Tuning an antibody against a bacterial cytoplasmic protein

The target, a bacterial cytoplasmic protein: MFKDKTVAAEISALMLEIGAKLDNSVSLVQKSCDESELNTYRSAVGEIMGRMLIDIMNPIYKQHSELKPEQLS

The starting antibody Fv: VH: EVQLVESGGGLVQPGGSLRLSCAASGFTFSDYDMNWVRQAPGKGLEWVSWIRKDSDNIYYADSVKGRFTISRDNAKNSLSLQMNSLRDEDTAVYYCARSFTFWNLIHINVWGQGTTVTVSS VL: DIQMTQSPSSVSASVGDRVTITCRASQGIQVPLAWYQQKPGKAPKFLIYAGSILVSGVPSRFSGSGSGTDFTLTISSLQPEDFATYYCLQDLRTPFTFGGGTKVEIK

Computed backbone of the complex, before any changes:
Amino acid sequence: MFKDKTVAAEISALMLEIGAKLDNSVSLVQKSCDESELNTYRSAVGEIMGRMLIDIMNPIYKQHSELKPEQLS
Amino acid sequence: EVQLVESGGGLVQPGGSLRLSCAASGFTFSDYDMNWVRQAPGKGLEWVSWIRKDSDNIYYADSVKGRFTISRDNAKNSLSLQMNSLRDEDTAVYYCARSFTFWNLIHINVWGQGTTVTVSS
Amino acid sequence: DIQMTQSPSSVSASVGDRVTITCRASQGIQVPLAWYQQKPGKAPKFLIYAGSILVSGVPSRFSGSGSGTDFTLTISSLQPEDFATYYCLQDLRTPFTFGGGTKVEIK
Repeated sequence: MFKDKTVAAEISALMLEIGAKLDNSVSLVQKSCDESELNTYRSAVGEIMGRMLIDIMNPIYKQHSELKPEQLS
Repeated sequence: EVQLVESGGGLVQPGGSLRLSCAASGFTFSDYDMNWVRQAPGKGLEWVSWIRKDSDNIYYADSVKGRFTISRDNAKNSLSLQMNSLRDEDTAVYYCARSFTFWNLIHINVWGQGTTVTVSS
Repeated sequence: DIQMTQSPSSVSASVGDRVTITCRASQGIQVPLAWYQQKPGKAPKFLIYAGSILVSGVPSRFSGSGSGTDFTLTISSLQPEDFATYYCLQDLRTPFTFGGGTKVEIK
């Protein structure tokens, strides 16, 4: 996805920023809510982030492997 | 070299208590979440507990809730599992395991060699 | 709790064979399925996360696929070092749950 490396890098950075904010929101729910609410919220976030990872980020990193963060390796 | 070394296993009677420890080295311990995972003799893996890197969130398997307490000391690079009211079904090899959460995925990427707990009358 | 049903419980295979292992979840789990390898007397080794993404250093003969409730791990050409027990893990909902394991044995 994205032959242009500059575009790929900008979209990858955006996805990583959004992912970090979503992870922080799960952390907030972990601290502040019961386990039932956490499981419901984390499942919903997991579906959203899973689609972003599989459909957007992995195609970018298949074409531009140098952009892939070490945490996904 | 990244290492996790468990200790504190042994033989204990039903209803007894035991404290497991895990010493971490070769990485910045306070950057990672930690887990206990157990394996009964001849059986599969069972996740036991998870503790966040700053100790502000903790999960337990239903089978151990109220009996086991996970804790960590980031200054000493150590993880602990206090096991109370032990039962025969708690007999297993207990693994200390390092993880991190990235993109709502829990990556359990380093394991110790395990310590054996035997609960027998 | 989400139950993970893993099949087969064991498989006998020869070097060079294609081996397929299946996990089925009791509820839909769209993404966070992991696969682990464990050799006798050793701690588990992380192979695949998010159902299909290989951990760095894992040989390309390993692949993962599936979504929803049905997931597979495939070894396209079995090597001597691949004889082990394989586990799936769902880490979406607490309690996190492993499959029962699939032992891959020498025929």

The site is mostly helical. A hydrophobic patch around Leu16, Met49, Leu53 and Met57 lies beside polar residues such as Asp23, Gln30 and Arg42, and the target's C-terminal end adds Gln71 and Leu72. Antibody residues are marked HC or LC for heavy or light chain, and unmarked residues are the target's. Numbering is sequential along each chain.

Every structure and effect on binding here is a computed estimate, plausible but never measured. Each mutant is built on and compared with the current lead, initially the starting antibody.

What happens with HC Ile106 to Asp? This CDR-H3 isoleucine only grazes Arg42.

Prediction: The mutant comes out behind, with no reliable bound pose. A salt bridge to Arg42 is conceivable, but the isoleucine may matter more as hydrophobic support for its loop.

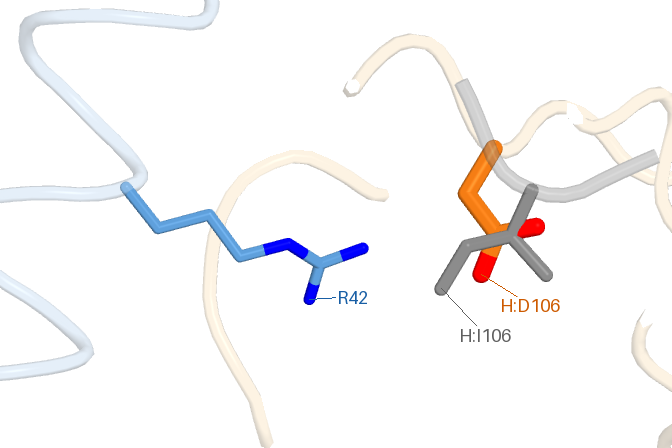
HC Ile106 to Asp beside Arg42, with the old side chain gray, the new one orange and target residues blue. These views use one predicted model apiece and draw its polar contacts as dashes; only those that persist from model to model count as bonds in the text.

How about HC Asn57 to Gln, HC Thr101 to Lys and HC Phe102 to Trp? The CDR-H2 asparagine hydrogen-bonds to Gln30. In CDR-H3, the threonine brushes Asp23 and the phenylalanine rests against Leu16, Pro69, Gln71 and Leu72.

Prediction: The trio falls behind and cannot be placed with confidence. Tryptophan may crowd its niche, though any of the three could be responsible.

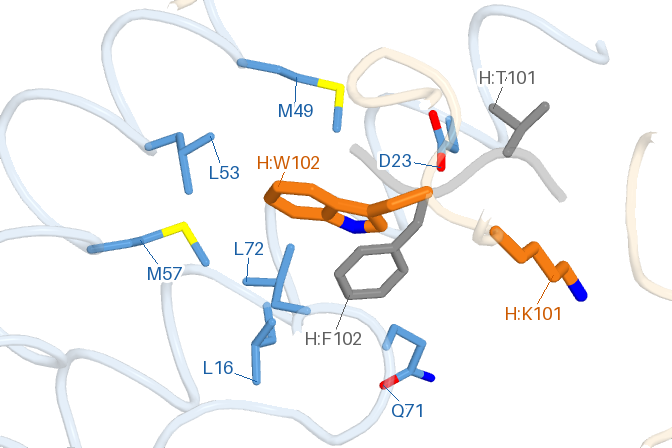
HC Phe102 to Trp and HC Thr101 to Lys, near Leu16, Asp23 and Leu72.

What of HC Phe102 to Leu, LC Val31 to His and LC Leu92 to Glu? The phenylalanine lies between Leu16 and Leu72, the valine meets Gly50 and Ile54, and the leucine touches Ser43 while its backbone bonds to Arg42.

Prediction: This set lands behind, its pose uncertain. Shrinking one hydrophobic side chain and making two others polar probably costs packing.

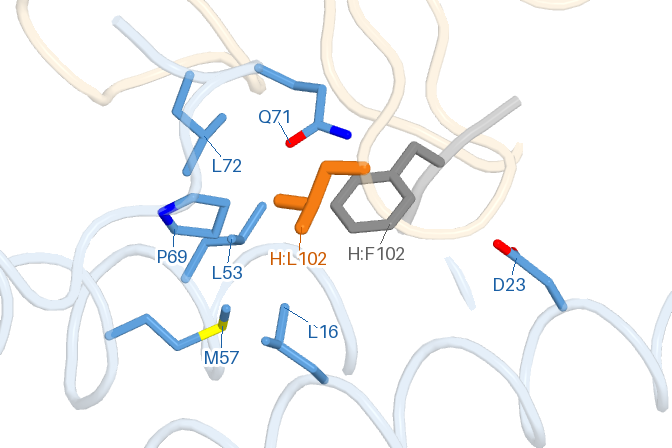
HC Phe102 to Leu among Leu16, Pro69, Gln71 and Leu72.

What does HC Asn104 to Asp do? This CDR-H3 asparagine nestles against Arg42, Gly46 and Met49. Its side chain hydrogen-bonds to Arg42, and its backbone to both Asp23 and Arg42.

Prediction: It comes out behind, without a dependable pose. The shape hardly changes, so the likely trouble is a lost hydrogen-bond donor or a negative charge near Asp23.

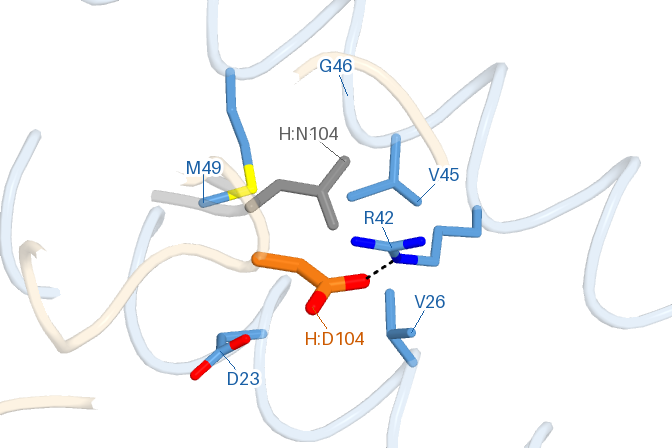
HC Asn104 to Asp near Asp23, Arg42 and Gly46.

How does HC Trp50 to Arg fare? The tryptophan, in CDR-H2, makes only glancing contact with Gln30.

Prediction: Arginine finishes behind, and no clear binding arrangement emerges. So slight a contact does not explain this, but the ring may brace the neighbouring antibody loops.

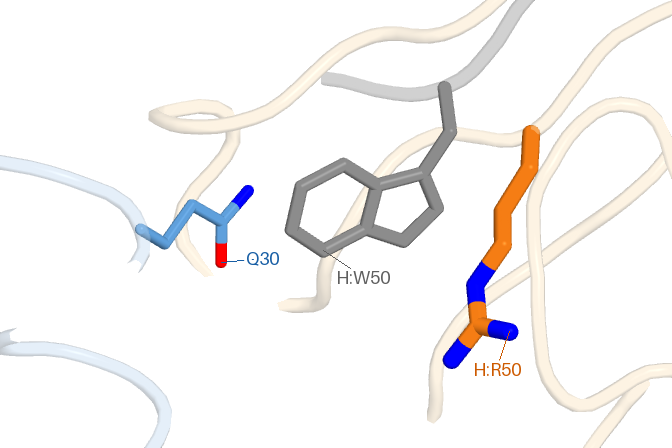
HC Trp50 to Arg beside Gln30.

What about HC Asn104 to Phe? This puts an aromatic ring where the amide bonds to Arg42 and fits against Gly46 and Met49.

Prediction: The mutant ends up behind, with its placement unresolved. The ring cannot make the amide's hydrogen bonds and is probably too bulky so close to the helix.

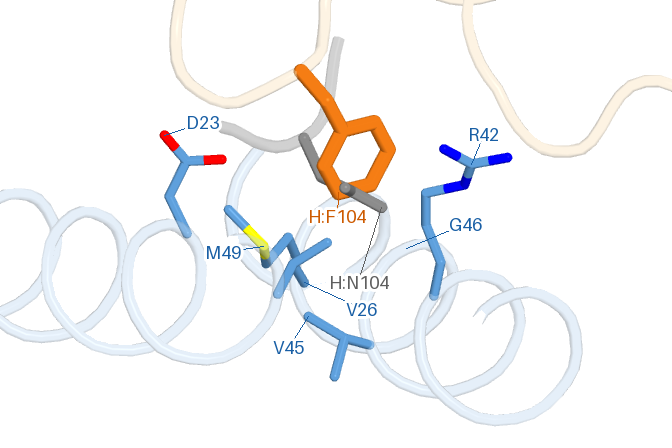
HC Asn104 to Phe near Arg42, Gly46 and Met49.

What follows from HC Asn57 to Lys, HC Trp103 to His and LC Thr94 to Asn? The asparagine bonds to Gln30, the CDR-H3 tryptophan covers the hydrophobic patch, and the CDR-L3 threonine bonds to Glu35 and Asn39.

Prediction: Together they come out behind, with no trustworthy pose. Histidine may be too polar for the patch, although its effect is not isolated.

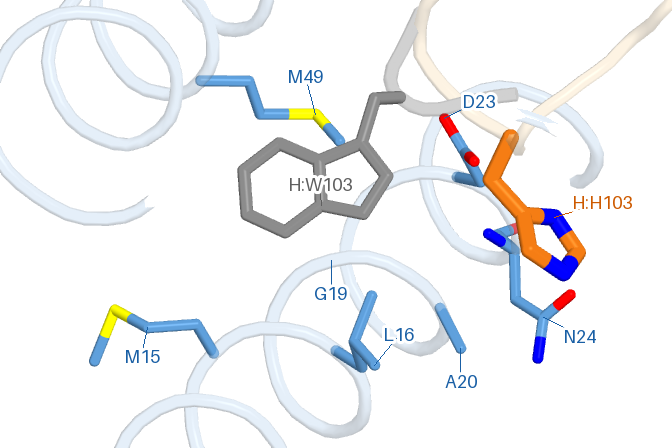
HC Trp103 to His, overlaid on the earlier pose, near Met15, Leu16 and Met49.

What is the effect of LC Pro32 to His? This CDR-L1 proline has no consistent contact with the target.

Prediction: The mutant comes out far ahead and becomes the current lead. Histidine settles against Gly46, and nearby LC Gln30 gains hydrogen bonds to Ser43 and the backbone of Glu47, although HC Asn104 loses bonds to Arg42. Removing the rigid proline may let the loop sit better against the helix.

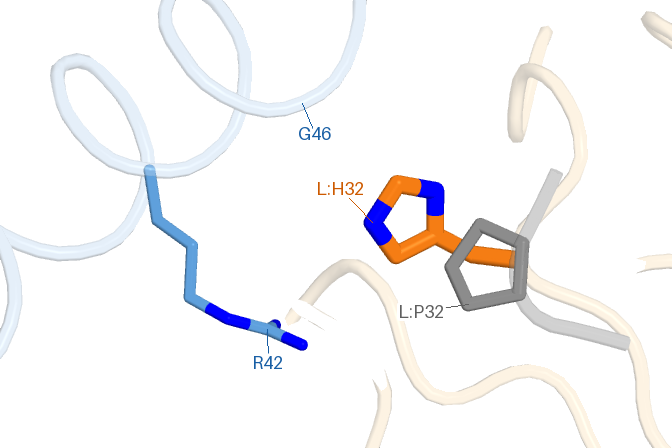
LC Pro32 to His near Arg42 and Gly46.

Where does HC Trp103 to Phe land? In the current lead, the tryptophan touches Met15, Gly19, Met49, Met52 and Met57, and its backbone bonds to Asp23.

Prediction: Far ahead, so the current lead now carries both HC Phe103 and LC His32. The smaller ring gives up Met15, picks up Leu16 and Leu53, and keeps the Asp23 bond. Next door, HC Phe102 reaches Met57. A single six-membered ring seems to fit the patch more comfortably.

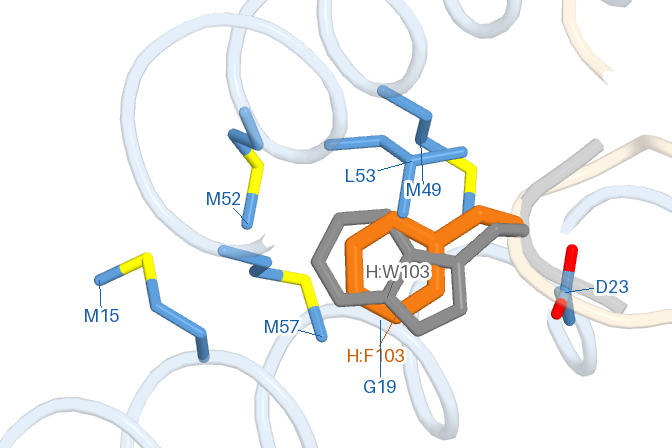
HC Trp103 to Phe among Gly19, Met49, Met52, Leu53 and Met57.

How do HC Phe100 to Leu, HC Asn104 to Tyr and LC Ser56 to Tyr combine? The phenylalanine leans on Gln71 and Leu72, and the asparagine on Arg42 and Gly46. The CDR-L2 serine bonds to Lys68 and Leu72 and touches Ser73.

Prediction: They fall far behind. HC Leu100 keeps only Gln71, and LC Tyr56 only Ser73. HC Tyr104 meets Val26 and Arg42 without hydrogen bonds, while the backbone bonds from HC Phe103 to Asp23 and LC Asp91 to Arg42 disappear. Its bulk may disrupt this polar network, but the other mutations could share the blame.

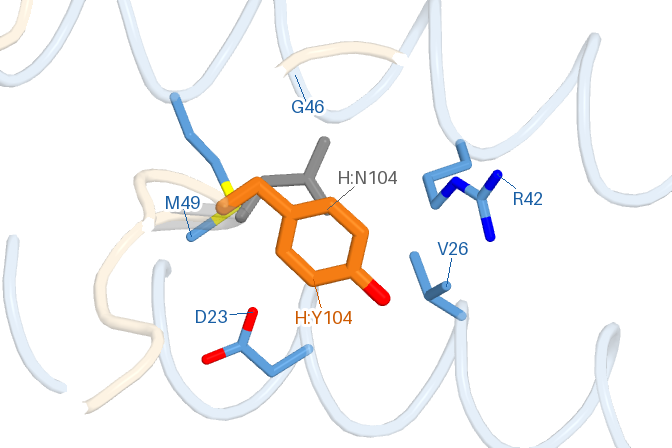
HC Asn104 to Tyr near Asp23, Val26 and Arg42.

And HC Phe100 to Ile alone? The ring, in CDR-H3, lies against Gln71 and Leu72.

Prediction: Isoleucine comes out behind. It makes no lasting target contact, and HC Phe102 trades Met57 and Pro69 for Gln71. The shorter, branched side chain probably lacks the ring's reach.

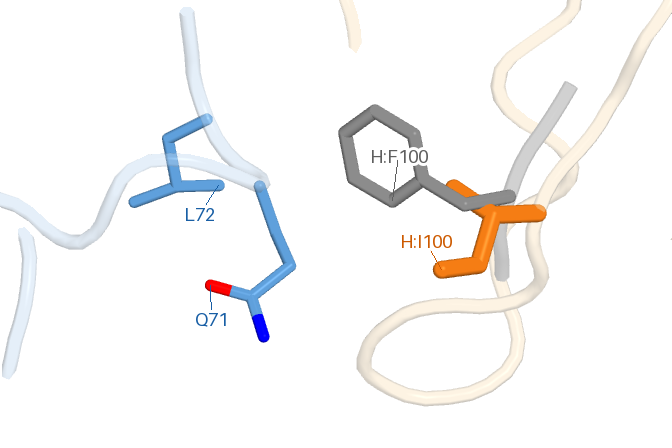
HC Phe100 to Ile beside Gln71 and Leu72.

What happens with LC His32 to Asn? The histidine sits against Gly46.

Prediction: The two come out about level, and the current lead stays. Asparagine makes no consistent target contact, which suggests that the earlier gain owes more to removing proline than to touching Gly46.

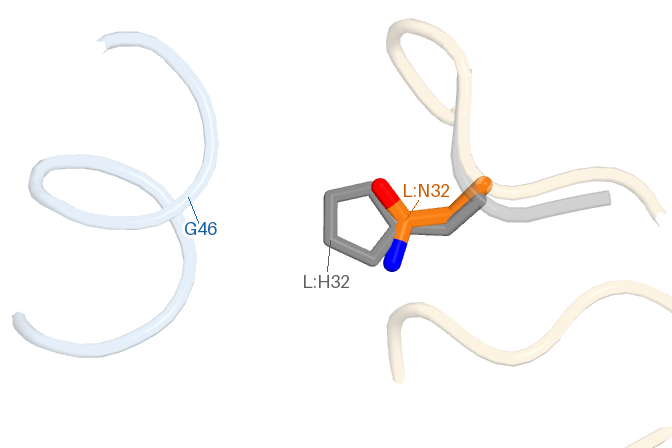
LC His32 to Asn beside Gly46.

What about HC Tyr59 to Leu, HC Phe103 to Trp and LC Arg93 to Tyr? The CDR-H2 tyrosine hydrogen-bonds to Gln30, the phenylalanine fills the hydrophobic patch, and the CDR-L3 arginine touches Asn39 and bonds to Ser43.

Prediction: This mutant finishes behind. HC Leu59 touches Gln30 without the bond, HC Trp103 swaps Leu16 for Met15, and LC Tyr93 preserves the arginine's contacts. Tryptophan's return probably contributes, given the earlier single swap there.

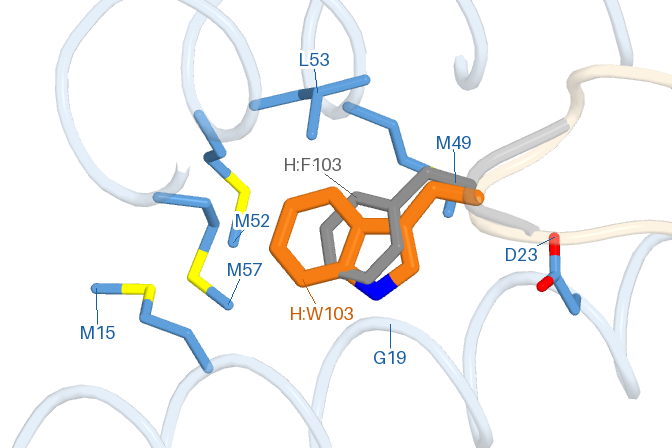
HC Phe103 to Trp among Met15, Met49, Met52 and Met57.

How does LC Ser56 to Thr compare? The serine bonds to Lys68 and the backbone of Leu72, and rests against Ser73.

Prediction: It is roughly a tie, so serine stays. Threonine keeps the Leu72 and Ser73 contacts but drops the Lys68 bond, which apparently counts for little.

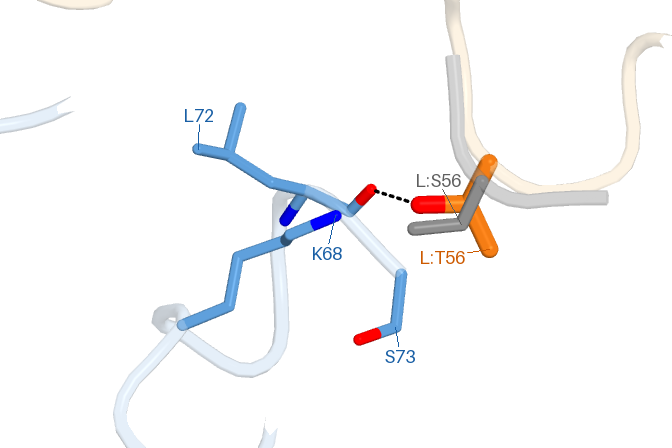
LC Ser56 to Thr near Lys68, Leu72 and Ser73.

What comes of HC Arg52 to Ser, HC Thr101 to His and LC Arg93 to Ser? The first two only skim Ser27 and Asp23, respectively, while the third touches Asn39 and bonds to Ser43.

Prediction: The combination lands far behind. Neither new HC residue holds a contact, LC Ser93 merely brushes Asn39 and Arg42, and HC Asp56 stops packing against Lys31. These modest losses do not fully explain the drop. Removing two positive charges may also matter on a site with several acidic residues.

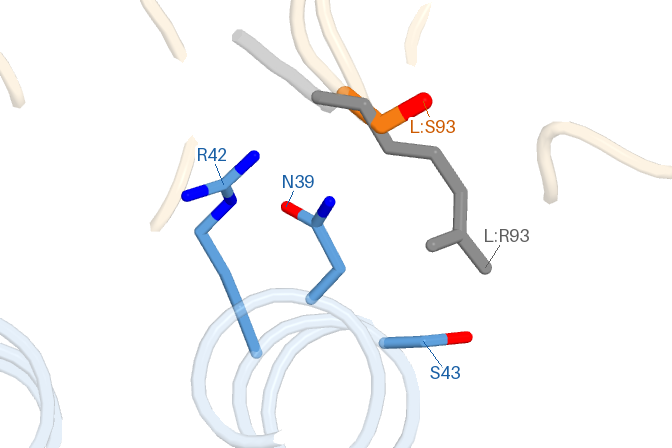
LC Arg93 to Ser near Asn39, Arg42 and Ser43.

How about HC Trp50 to Tyr, HC Asn104 to Gln and HC Asn109 to Gly? The first and last lightly touch Gln30 and Gln71, respectively. HC Asn104 fits against Gly46 and bonds to Asp23 and Arg42.

Prediction: The mutant comes out behind. HC Gln104 bonds to Asp23 and Arg42 but packs against Val26 instead of Arg42 and Gly46, and the other two lose their light contacts. The longer amide may fit less well, or glycine may loosen CDR-H3.

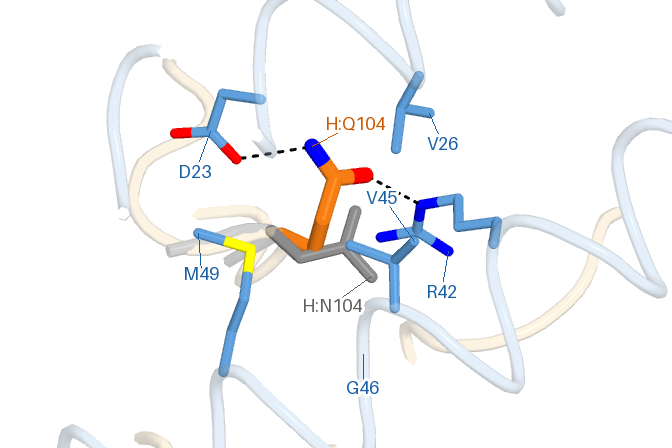
HC Asn104 to Gln near Asp23, Val26, Arg42 and Gly46.

What does HC Phe103 to Tyr do? The phenylalanine contacts Leu16, Gly19, Met49, Met52, Leu53 and Met57.

Prediction: Tyrosine comes out about even, and the current lead is unchanged. It trades Leu16 for Met15 and hydrogen-bonds to the Met15 backbone. That bond may just repay the cost of burying a hydroxyl.

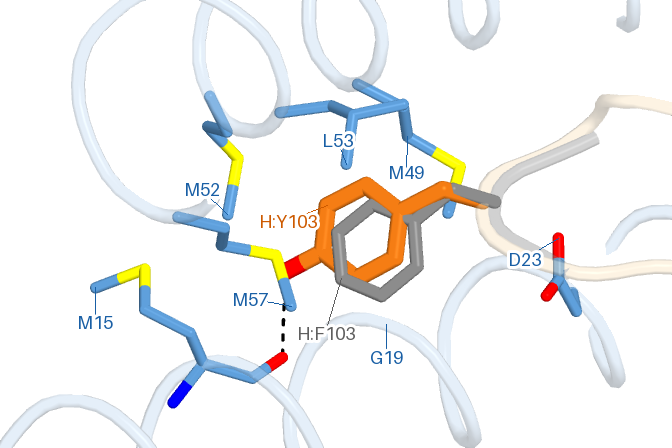
HC Phe103 to Tyr among Met15, Gly19, Met49 and Met57.

Where do HC Asn57 to His, LC Ile53 to Met and LC Arg93 to Phe leave things? The asparagine now only grazes Gln30 and Lys31, the CDR-L2 isoleucine meets Leu53 and Asn58, and the arginine contacts Asn39 and Ser43.

Prediction: The mutant comes out ahead and becomes the current lead. HC His57 packs against Gln30 and bonds to its backbone, LC Met53 adds Ile54, and LC Phe93 has just a faint contact with Arg42. The added contacts may outweigh the lost Ser43 bond, but no single mutation can be credited.

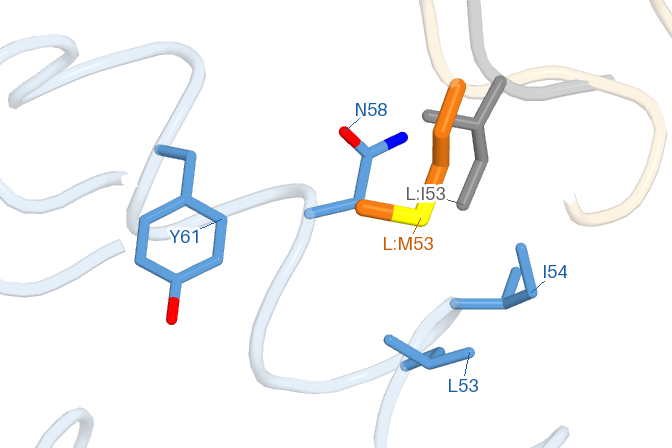
LC Ile53 to Met near Leu53, Ile54, Asn58 and Tyr61.

This mutant is the best overall, far ahead of the start in the prediction and with a confidently modelled interface. It carries HC Asn57 to His, HC Trp103 to Phe, LC Pro32 to His, LC Ile53 to Met and LC Arg93 to Phe.

Its sequence: VH: EVQLVESGGGLVQPGGSLRLSCAASGFTFSDYDMNWVRQAPGKGLEWVSWIRKDSDHIYYADSVKGRFTISRDNAKNSLSLQMNSLRDEDTAVYYCARSFTFFNLIHINVWGQGTTVTVSS VL: DIQMTQSPSSVSASVGDRVTITCRASQGIQVHLAWYQQKPGKAPKFLIYAGSMLVSGVPSRFSGSGSGTDFTLTISSLQPEDFATYYCLQDLFTPFTFGGGTKVEIK

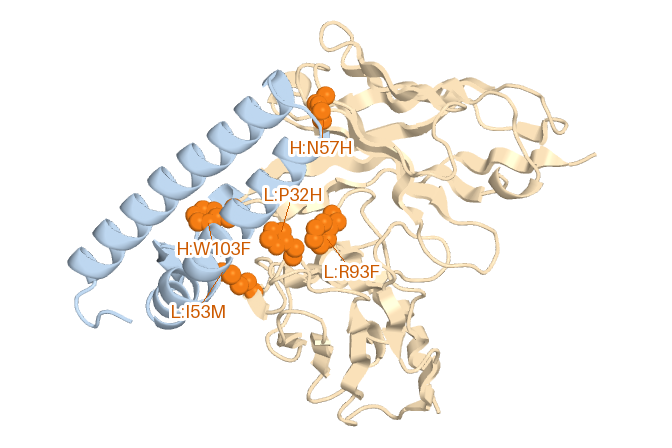
The final complex, with the target pale blue, the antibody pale orange and side chains that differ from the start as orange spheres.

Against this target, the predictions favor an interface built around CDR-H3. HC position 103 covers the methionine-rich patch, where Phe or Tyr is preferred to Trp, while HC Phe100 and HC Phe102 reach the target's C-terminal end. HC Asn104 supplies a small, neutral amide between Asp23 and Arg42, and the backbones of LC Asp91 and LC Leu92 also hold Arg42.

Around that core, the predictions favor His or Asn over Pro at LC position 32 and accept Ser or Thr at LC position 56. HC His57, LC Met53 and LC Phe93 are favored as a set, with CDR-H2 providing polar partners for Gln30 and Lys31. They argue against negative charge or bulk at HC position 104, Ile at HC position 100, and charged replacements for HC Trp50 or HC Ile106, which seem to matter despite hardly meeting the target.